# Shaping an antibody Fv against a DUF6894 domain

The surface covered by this antibody Fv, on the DUF6894 domain-containing protein of Bradyrhizobium erythrophlei, combined a helical face with neighbouring strands and loops. Hydrophobic side chains lay there among histidines and acidic residues. Every structure and effect described here was computed rather than measured.

Target sequence: MQKFFFDMKDGVPLRDSVGLEFKTNADAIAHCKVLAQHFRDESLRDDQDLEISVVNALGREIHRQFVHRE

Starting Fv: VH: EVKLVESGGGLVQPGGSLKLSCAASGITISDYGMSWVRQTPEKRLEWVAYINYNSKRIYYPDTVKGRFTISRDNAKNSLYLQMSSLRSEDTAMYYCARDLNGGILYTGMDVWGAGTTVTVSS VL: DIQMTQSPSSLSASLGGKVTITCKASQDISNFLAWYQHKPGKGPRLLIQYGYSLMPDIPSRFTGSGSGRDYSFSISNLEPEDIAIYYCLQWRRGLTFGGGTQLEIK

A model of the two together, with the target as the first chain:
Amino acid sequence: MQKFFFDMKDGVPLRDSVGLEFKTNADAIAHCKVLAQHFRDESLRDDQDLEISVVNALGREIHRQFVHRE
Amino acid sequence: EVKLVESGGGLVQPGGSLKLSCAASGITISDYGMSWVRQTPEKRLEWVAYINYNSKRIYYPDTVKGRFTISRDNAKNSLYLQMSSLRSEDTAMYYCARDLNGGILYTGMDVWGAGTTVTVSS
Amino acid sequence: DIQMTQSPSSLSASLGGKVTITCKASQDISNFLAWYQHKPGKGPRLLIQYGYSLMPDIPSRFTGSGSGRDYSFSISNLEPEDIAIYYCLQWRRGLTFGGGTQLEIK
């Protein structure tokens, strides 16, 4: 199990200080997609460039994606 | 040390209004989402409002929508809840809380105040 | 709306023992669930996020598990300071707390 952090950015960075554990990078990236879909389902239309970054325990970003656009 | 201190509670008649305040110290709230949660006399916890760090995402449950307004003033490091058209079922201890990771993403309300009491009674 | 059914509403246990509290959601919440501890005179304390992930400085004798609609929270090696009301919170769609569980230690 490794710890991954899910940072968000909506004009200002919002750092994940807690993180979640997954076995692989691929599992953490899949969770990022679940989070993005969650925000799309919960949010009304939003003009912001909301973005989620997946960061590993060593501080390296392994994935980044927008919530509301590709 | 991070602290959240609520104020503005009190006794009010049905149909009345109150404005609650939450003063933060030990952090600048401009980086965080914030929520109001209430505990009823029956010890139920009910979320009542959320506002994200820049006030662009604001959510309410149907029970208070149209009667309560959450707002923030990041320059004053403060959160507010304007309550109007108050009903007896709004009687509760009201807490403000910091929400980690920008609101409903984790719903990790990790720092809470000690609360302020609102009593709506004839 | 997602309804949360928390059981039991109260329980009593011995020091050093173990208790388990359950929450059942009206629909799949995919681990979008947190557990809180609430003591009189204080604000609630977040213990576990995302179904199982312990917050910093929370002892490992607190555990969370479950998936889909069915979630469990356990405290092992009970201590006097564990006397509190415990709540689950779903955040998959809106925010809904469970009804709470009062823990007494005899």
């Amino acid at each position: 199990m490794q710890k991954f952090f899910f940072d968000m950015k909506d004009g200002v960075p919002l750092r994940d200080s807690v993180g979640l554990e997954f076995k692989t990078n691929a599992d953490a990236i899949a969770h990022c997609k679940v989070l993005a879909q969650h925000f799309r389902d919960e949010s009304l239309r939003d003009d912001q460039d909301l973005e989620i970054s997946v960061v590993n325990a060593l501080g390296r970003e392994i994935h980044r994606q927008f919530v509301h656009r590709e | 040390e991070v602290k959240l201190v609520e104020s503005g509670g009190g006794l009010v008649q049905p149909g009345g209004s109150l404005k609650l305040s939450c003063a933060a110290s030990g952090i600048t709230i401009s980086d965080y989402g914030m929520s109001w949660v209430r505990q009823t006399p029956e010890k139920r916890l009910e979320w009542v409002a959320y506002i994200n760090y820049n006030s662009k995402r604001i959510y309410y449950p149907d029970t208070v929508k149209g009667r309560f307004t959450i707002s923030r003033d990041n320059a004053k490091n403060s959160l507010y809840l304007q309550m109007s058209s108050l009903r007896s079922e709004d009687t509760a201890m009201y807490y403000c809380a910091r929400d980690l990771n920008g609101g409903i993403l984790y719903t990790g309300m990790d720092v809470w105040g000690a609360g302020t009491t609102v009593t709506v009674s004839s | 709306d997602i309804q949360m059914t928390q059981s039991p509403s109260s329980l009593s246990a011995s020091l050093g023992g173990k208790v388990t509290i359950t929450c059942k959601a009206s629909q799949d919440i995919s681990n979008f669930l947190a557990w809180y501890q609430h003591k009189p005179g204080k604000g609630p304390r977040l213990l576990i996020q995302y179904g199982y992930s312990l917050m910093p400085d929370i002892p490992s004798r607190f555990t969370g598990s479950g998936s889909g609609r069915d979630y469990s929270f356990s405290i092992s090696n009970l201590e006097p300071e564990d006397i509190a009301i415990y709540y689950c919170l779903q955040w998959r769609r809106g925010l809904t707390f469970g009804g709470g569980t009062q823990l007494e230690i005899k």

Binder residues are marked HC (heavy chain) or LC (light chain), and unmarked residues belong to the target. Numbering is sequential along each chain.

At the start, HC L105 in CDR-H3 rested on M8, L35 and F39. LC F32, LC Y50 and LC W91 lined the helical face, and LC R92 formed a salt bridge with D41. Each variant was built on, and compared with, the best design so far, called the baseline.

## 1. HC L105Y and LC Y50T

With HC L105Y and LC Y50T, predicted binding moved downward. The leucine had occupied a hydrophobic patch, while LC Y50 had packed against L20 and hydrogen-bonded to H31. The variant could not be placed reliably, so neither replacement could be singled out.

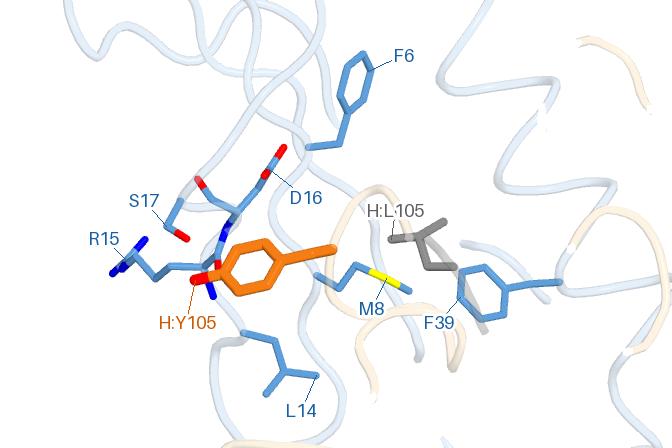
HC L105Y overlaid on the earlier pose near M8, D16 and F39, with the old side chain gray, the new one orange and target residues blue. The close-ups each come from a single predicted structure, whose polar contacts are dashed; a bond that most other predictions lack is treated as absent in the text.

## 2. HC I104V and LC S53K/R93K

Under HC I104V and LC S53K/R93K, predicted affinity went down. LC R93 had leaned on E42, whereas HC I104 and LC S53 had only grazed the target. No dependable pose emerged to explain the decline.

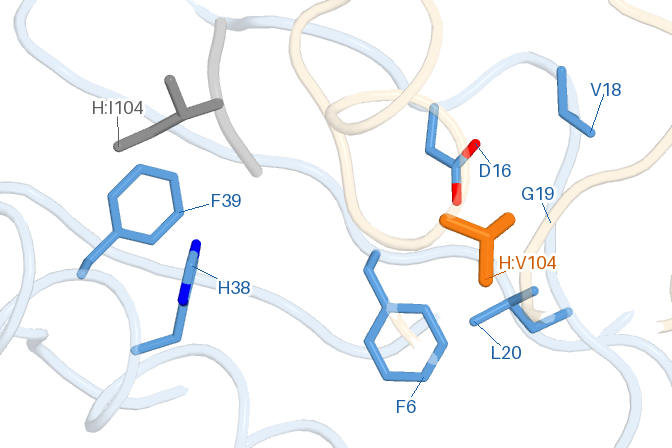
HC I104V overlaid on the earlier pose near F6, H38 and F39.

## 3. HC D31N/L105H and LC R93K

The HC D31N/L105H and LC R93K variant's modelled grip was tighter than before. HC H105 kept none of the leucine's steady packing, LC K93 merely brushed E42, and HC N31 stayed peripheral near L14. These sparser contacts did not explain the gain, but the variant became the baseline.

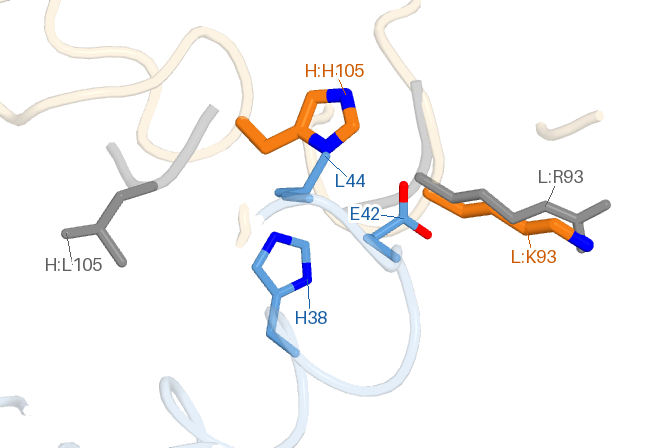
HC L105H and LC R93K near H38, E42 and L44, with the old binder overlaid on the new pose.

## 4. HC Y32K/S55G/I104V and LC L95P

HC Y32K/S55G/I104V with LC L95P sent predicted binding upward, and all were carried forward. In a shifted pose, HC V104 packed against M8 and L50, where the isoleucine had held no steady contact. HC H105 reached F39, and HC Y53 gained a hydrogen bond to D10 and packing on L14.

The compact valine plausibly suited this hydrophobic spot, though its contribution was not isolated. HC K32 only skimmed R15, and the other replacements made no lasting contact.

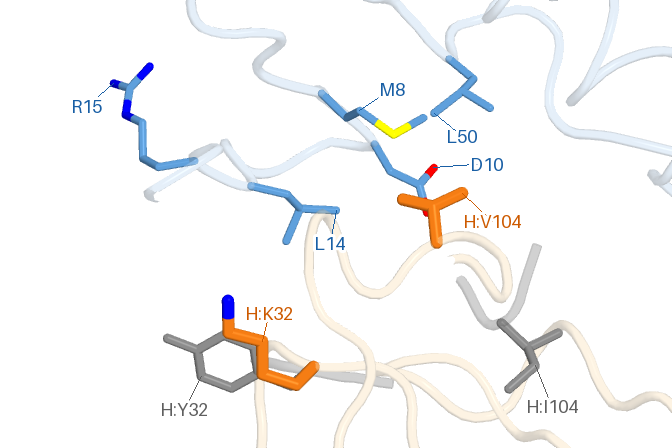
HC Y32K/I104V near M8, R15 and L50, with the old binder overlaid on the new pose.

## 5. HC K32Y and LC F32Y/Y52G/G94K

Under HC K32Y and LC F32Y/Y52G/G94K, predicted affinity fell sharply, leaving no reliable pose. LC F32 had lain against V34, L35 and H38, where an added hydroxyl may have fitted poorly. LC Y52G also removed a side chain that had hydrogen-bonded to the E21 backbone.

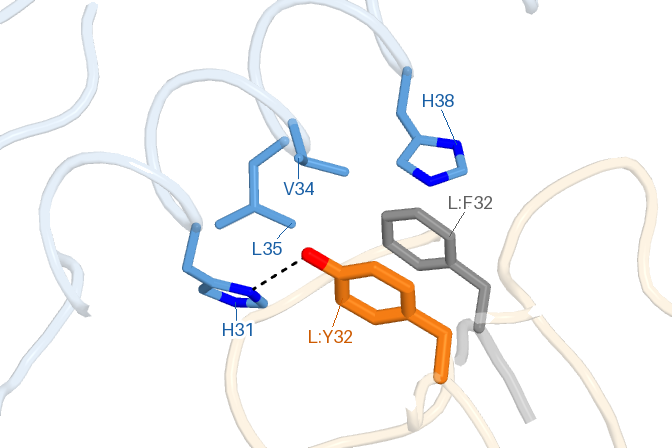
LC F32Y beside H31, V34, L35 and H38.

## 6. HC Y53L/V104P and LC Y50F/S53V

The HC Y53L/V104P and LC Y50F/S53V variant's predicted grip was looser. Lacking a hydroxyl, HC L53 lost the tyrosine's hydrogen bonds to D10. The pose shifted, with HC P104 meeting D16 instead of M8 and L50, and HC H105 leaving F39 and E42 for V18. LC F50 retained H31 but lost L20, which LC V53 picked up.

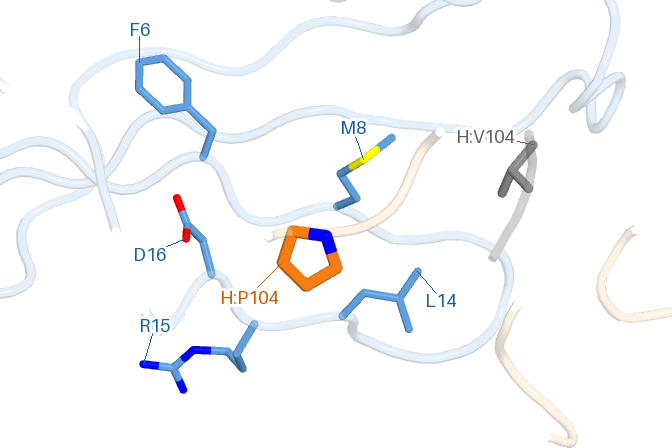
HC V104P near M8 and D16, with the old binder overlaid on the new pose.

## 7. HC K32Y/V104I/H105G and LC K93R

With HC K32Y/V104I/H105G and LC K93R, computed binding declined. Glycine removed the HC H105 ring from F39 and E42, and in the altered pose the longer HC I104 lay along L14, R15 and D16. Hydrogen bonds from HC Y53 to D10 and HC Y106 to E42 also disappeared, suggesting that the CDR-H3 tip helped position the rest of the heavy chain.

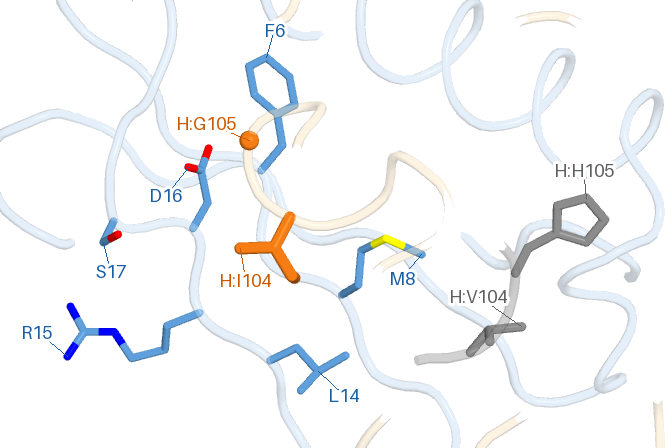
HC V104I/H105G near F6, L14 and D16, with the old binder overlaid on the new pose.

## 8. LC S30N/S53K

Under LC S30N/S53K, expected affinity dropped. LC K53 packed against L20, which the serine had only brushed, and LC N30 grazed V34. However, LC Q49 lost L20, and the backbones of E21 and E42 lost their hydrogen bonds from LC Y52 and HC H105. These losses may have outweighed the new packing.

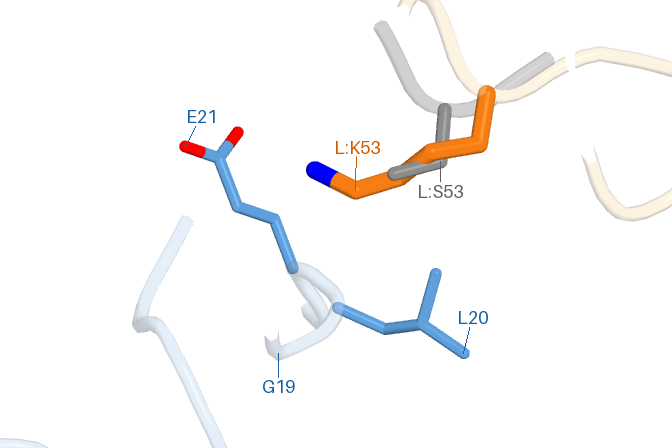
LC S53K beside G19, L20 and E21.

## 9. HC Y59I/N101D and LC F32D

The HC Y59I/N101D and LC F32D variant's modelled grip was far looser. With no trustworthy pose, the causes could only be inferred. LC F32D put a charge where a ring had covered V34 and L35, and HC N101D risked repulsion from nearby D16.

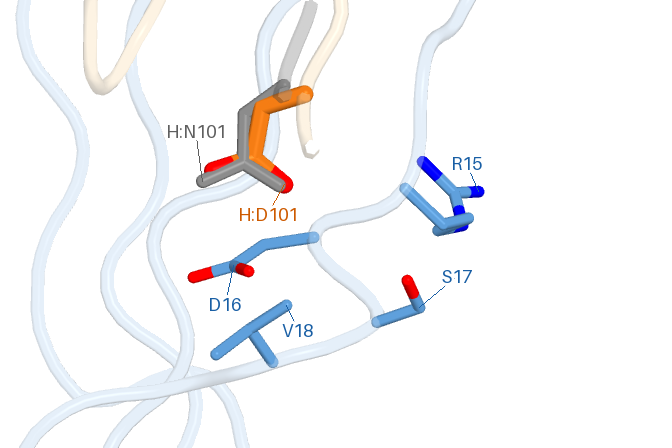
HC N101D beside R15, D16, S17 and V18.

## 10. HC Y59R and LC M55L

HC Y59R with LC M55L moved predicted binding downward. Where the tyrosine had scarcely touched, HC R59 formed a salt bridge with D46, packed against L44 and hydrogen-bonded to the S43 backbone. Yet the pose shifted, separating HC V104 from L50 and breaking a hydrogen bond between HC Y53 and D10, while LC L55 largely let go of V18. Attractive new contacts apparently did not repay the loss of established ones.

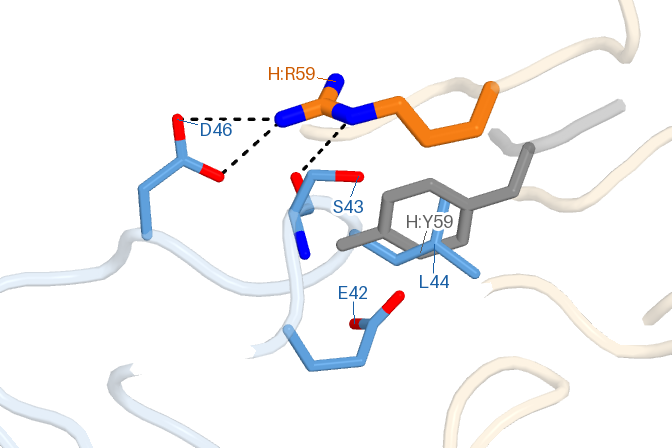
HC Y59R beside E42, S43, L44 and D46.

## 11. HC Y53R/G102L and LC F32W/S53G

Under HC Y53R/G102L and LC F32W/S53G, computed affinity fell steeply, and the pose became uncertain. The variant gave up the tyrosine that had engaged D10, V12 and L14. It also added bulk at HC 102 near M8 and at LC 32 against the helical face, possibly crowding either site.

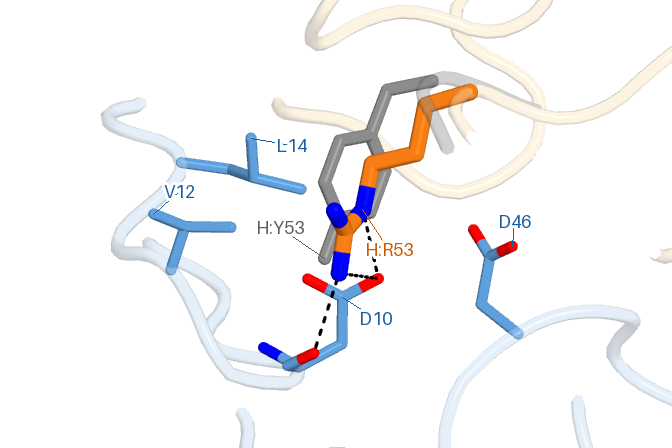
HC Y53R beside D10, V12, L14 and D46.

## 12. HC T28S/H105I/T107P and LC K93R

The HC T28S/H105I/T107P and LC K93R variant's predicted grip was looser than the baseline's. In a shifted pose, HC I105 settled on F6 and M8 instead of F39 and E42, and HC P107 lost the threonine's contact with F39. LC R93 bonded to the D41 backbone, but HC V104 left L50. The nonpolar isoleucine may have drawn CDR-H3 out of position.

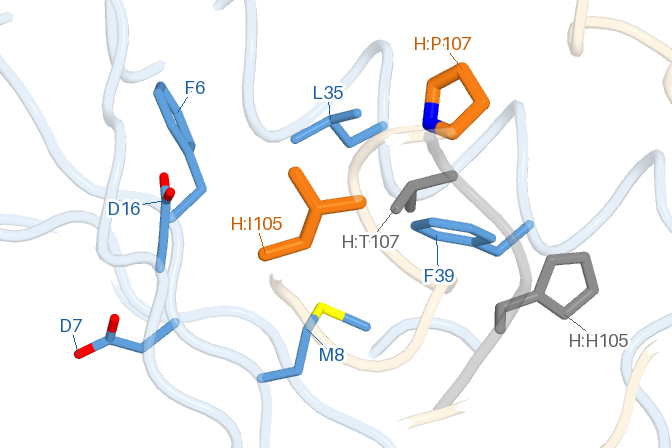
HC H105I/T107P near F6, M8 and F39, with the old binder overlaid on the new pose.

## 13. LC F32I/Y52W/M55Y/W91D

With LC F32I/Y52W/M55Y/W91D, predicted binding dropped sharply, and no credible pose remained. LC F32 and LC W91 had both packed against H38, so losing their rings plausibly uncovered the helical face. Larger side chains beside E21 and V18 may have contributed too.

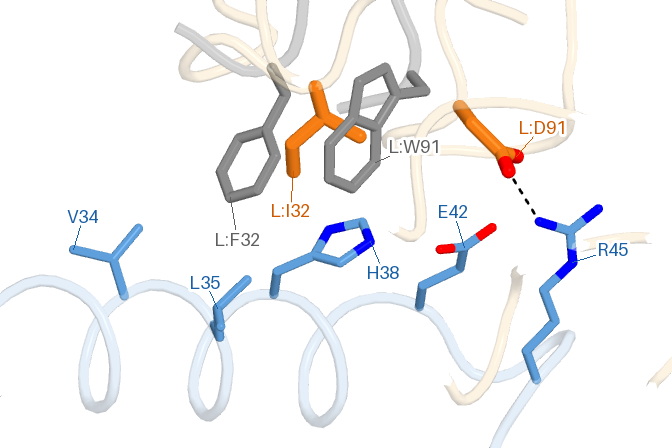
LC F32I/W91D beside V34, L35, H38 and E42.

## 14. HC Y59E and LC Y52S/G94S

Under HC Y59E and LC Y52S/G94S, predicted affinity went up, giving a new baseline. None of the new side chains held a steady contact. LC S52 lost the tyrosine's bond to the E21 backbone, and hydrogen bonds to E42 and H38 vanished elsewhere. The contacts left this gain unexplained.

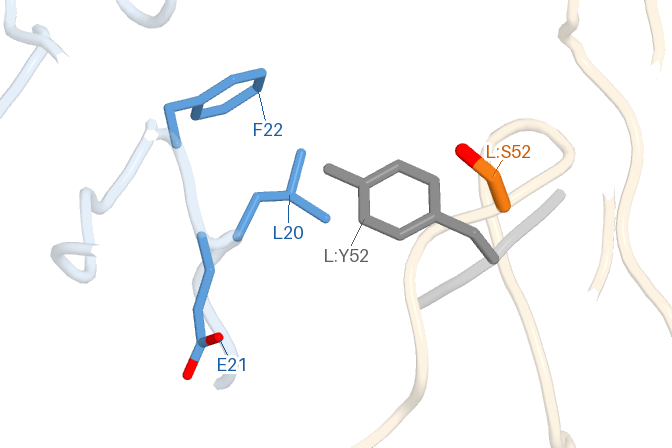
LC Y52S beside L20, E21 and F22.

## 15. HC T107S and LC S53K

The HC T107S and LC S53K variant's modelled grip was tighter, and both replacements were kept. LC K53 packed against L20 and F22 and hydrogen-bonded to the E21 backbone, roles suited to lysine's long hydrocarbon stem and amino tip. HC S107, like the threonine, made no steady contact, but HC V104 gained F39 and HC Y106 regained its bond to E42.

The same lysine had accompanied declines in variants 2 and 8. Shrinking LC Y52 may since have freed the E21 backbone for it, although the accompanying replacements also differed.

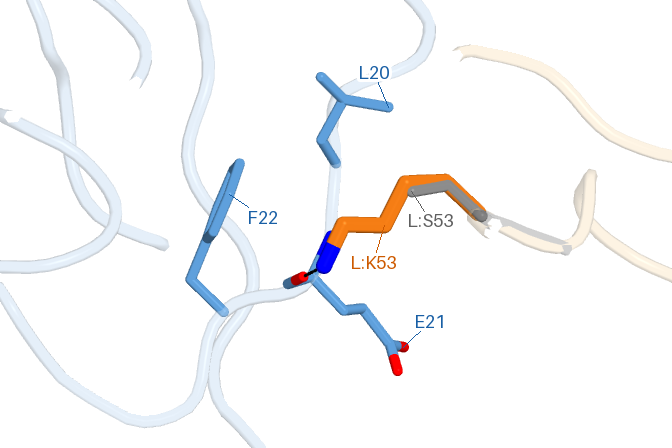
LC S53K beside L20, E21 and F22.

## 16. HC G102R and LC F32M

HC G102R with LC F32M sent computed binding steeply downward, with no dependable pose. Arginine may have been too large for the glycine's place near M8 and L14. Flexible methionine may also have been a poor substitute for a flat ring on V34 and H38.

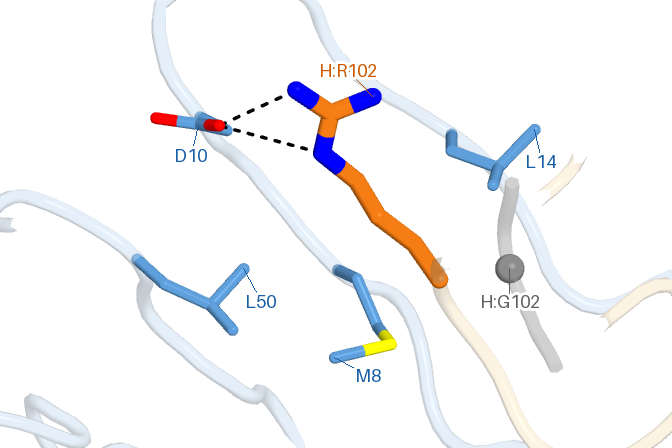
HC G102R beside M8, D10, L14 and L50.

## 17. HC K32R/Y53Q/N101S and LC R92K

Under HC K32R/Y53Q/N101S and LC R92K, expected affinity fell greatly. HC Q53 lost the tyrosine's hydrogen bonds and packing, and HC S101 lost the asparagine's contact with F39. LC K92 preserved the charge but neither the salt bridges with D41 and E42 nor the bond to H38, suggesting that arginine's broad guanidinium group mattered.

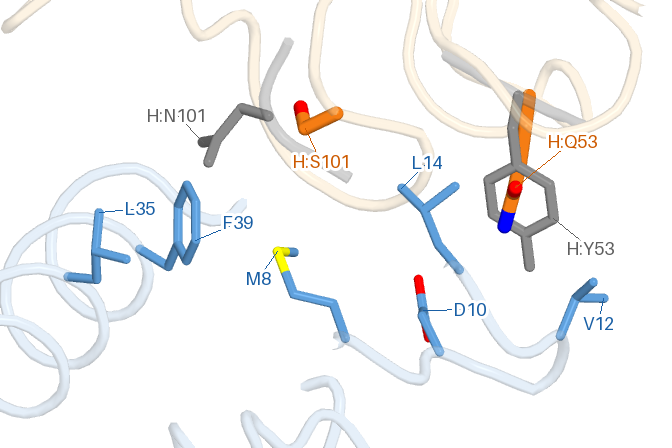
HC Y53Q/N101S beside D10, V12, L14 and F39.

## The resulting design and the target's preferences

Variant 15 was the best overall, with predicted binding far better than at the start. It carried HC D31N/Y32K/S55G/Y59E/I104V/L105H/T107S and LC Y52S/S53K/R93K/G94S/L95P.

Final Fv: VH: EVKLVESGGGLVQPGGSLKLSCAASGITISNKGMSWVRQTPEKRLEWVAYINYNGKRIEYPDTVKGRFTISRDNAKNSLYLQMSSLRSEDTAMYYCARDLNGGVHYSGMDVWGAGTTVTVSS VL: DIQMTQSPSSLSASLGGKVTITCKASQDISNFLAWYQHKPGKGPRLLIQYGSKLMPDIPSRFTGSGSGRDYSFSISNLEPEDIAIYYCLQWRKSPTFGGGTQLEIK

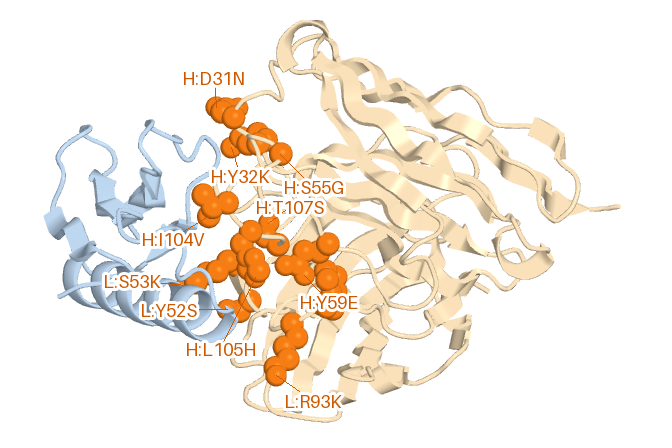
The final complex, with the target pale blue, the binder pale orange and side chains that differ from the start as orange spheres.

Because replacements always came in groups, preferences at single positions remained inferences. On the helical face, the predictions favored aromatic rings, with LC F32 on V34 and H38, LC W91 on H38 and LC Y50 on H31, alongside LC R92 pairing with D41 and E42. Along the neighbouring strand and loop, they favored LC K53 beside a small LC 52, and LC M55 and LC P56 against V18.

In the heavy chain, they favored tyrosine at HC 53 to bond with D10 and cover V12 and L14. At the CDR-H3 tip, they favored compact HC V104 on M8, F39 and L50, with HC H105 and HC Y106 engaging E42.

The predictions argued most consistently against replacing LC F32, since every variant that did so fared far worse. They also discouraged bulk at HC 102, loss of HC Y53, and new contacts gained while pulling CDR-H3 away from F39, E42 or L50.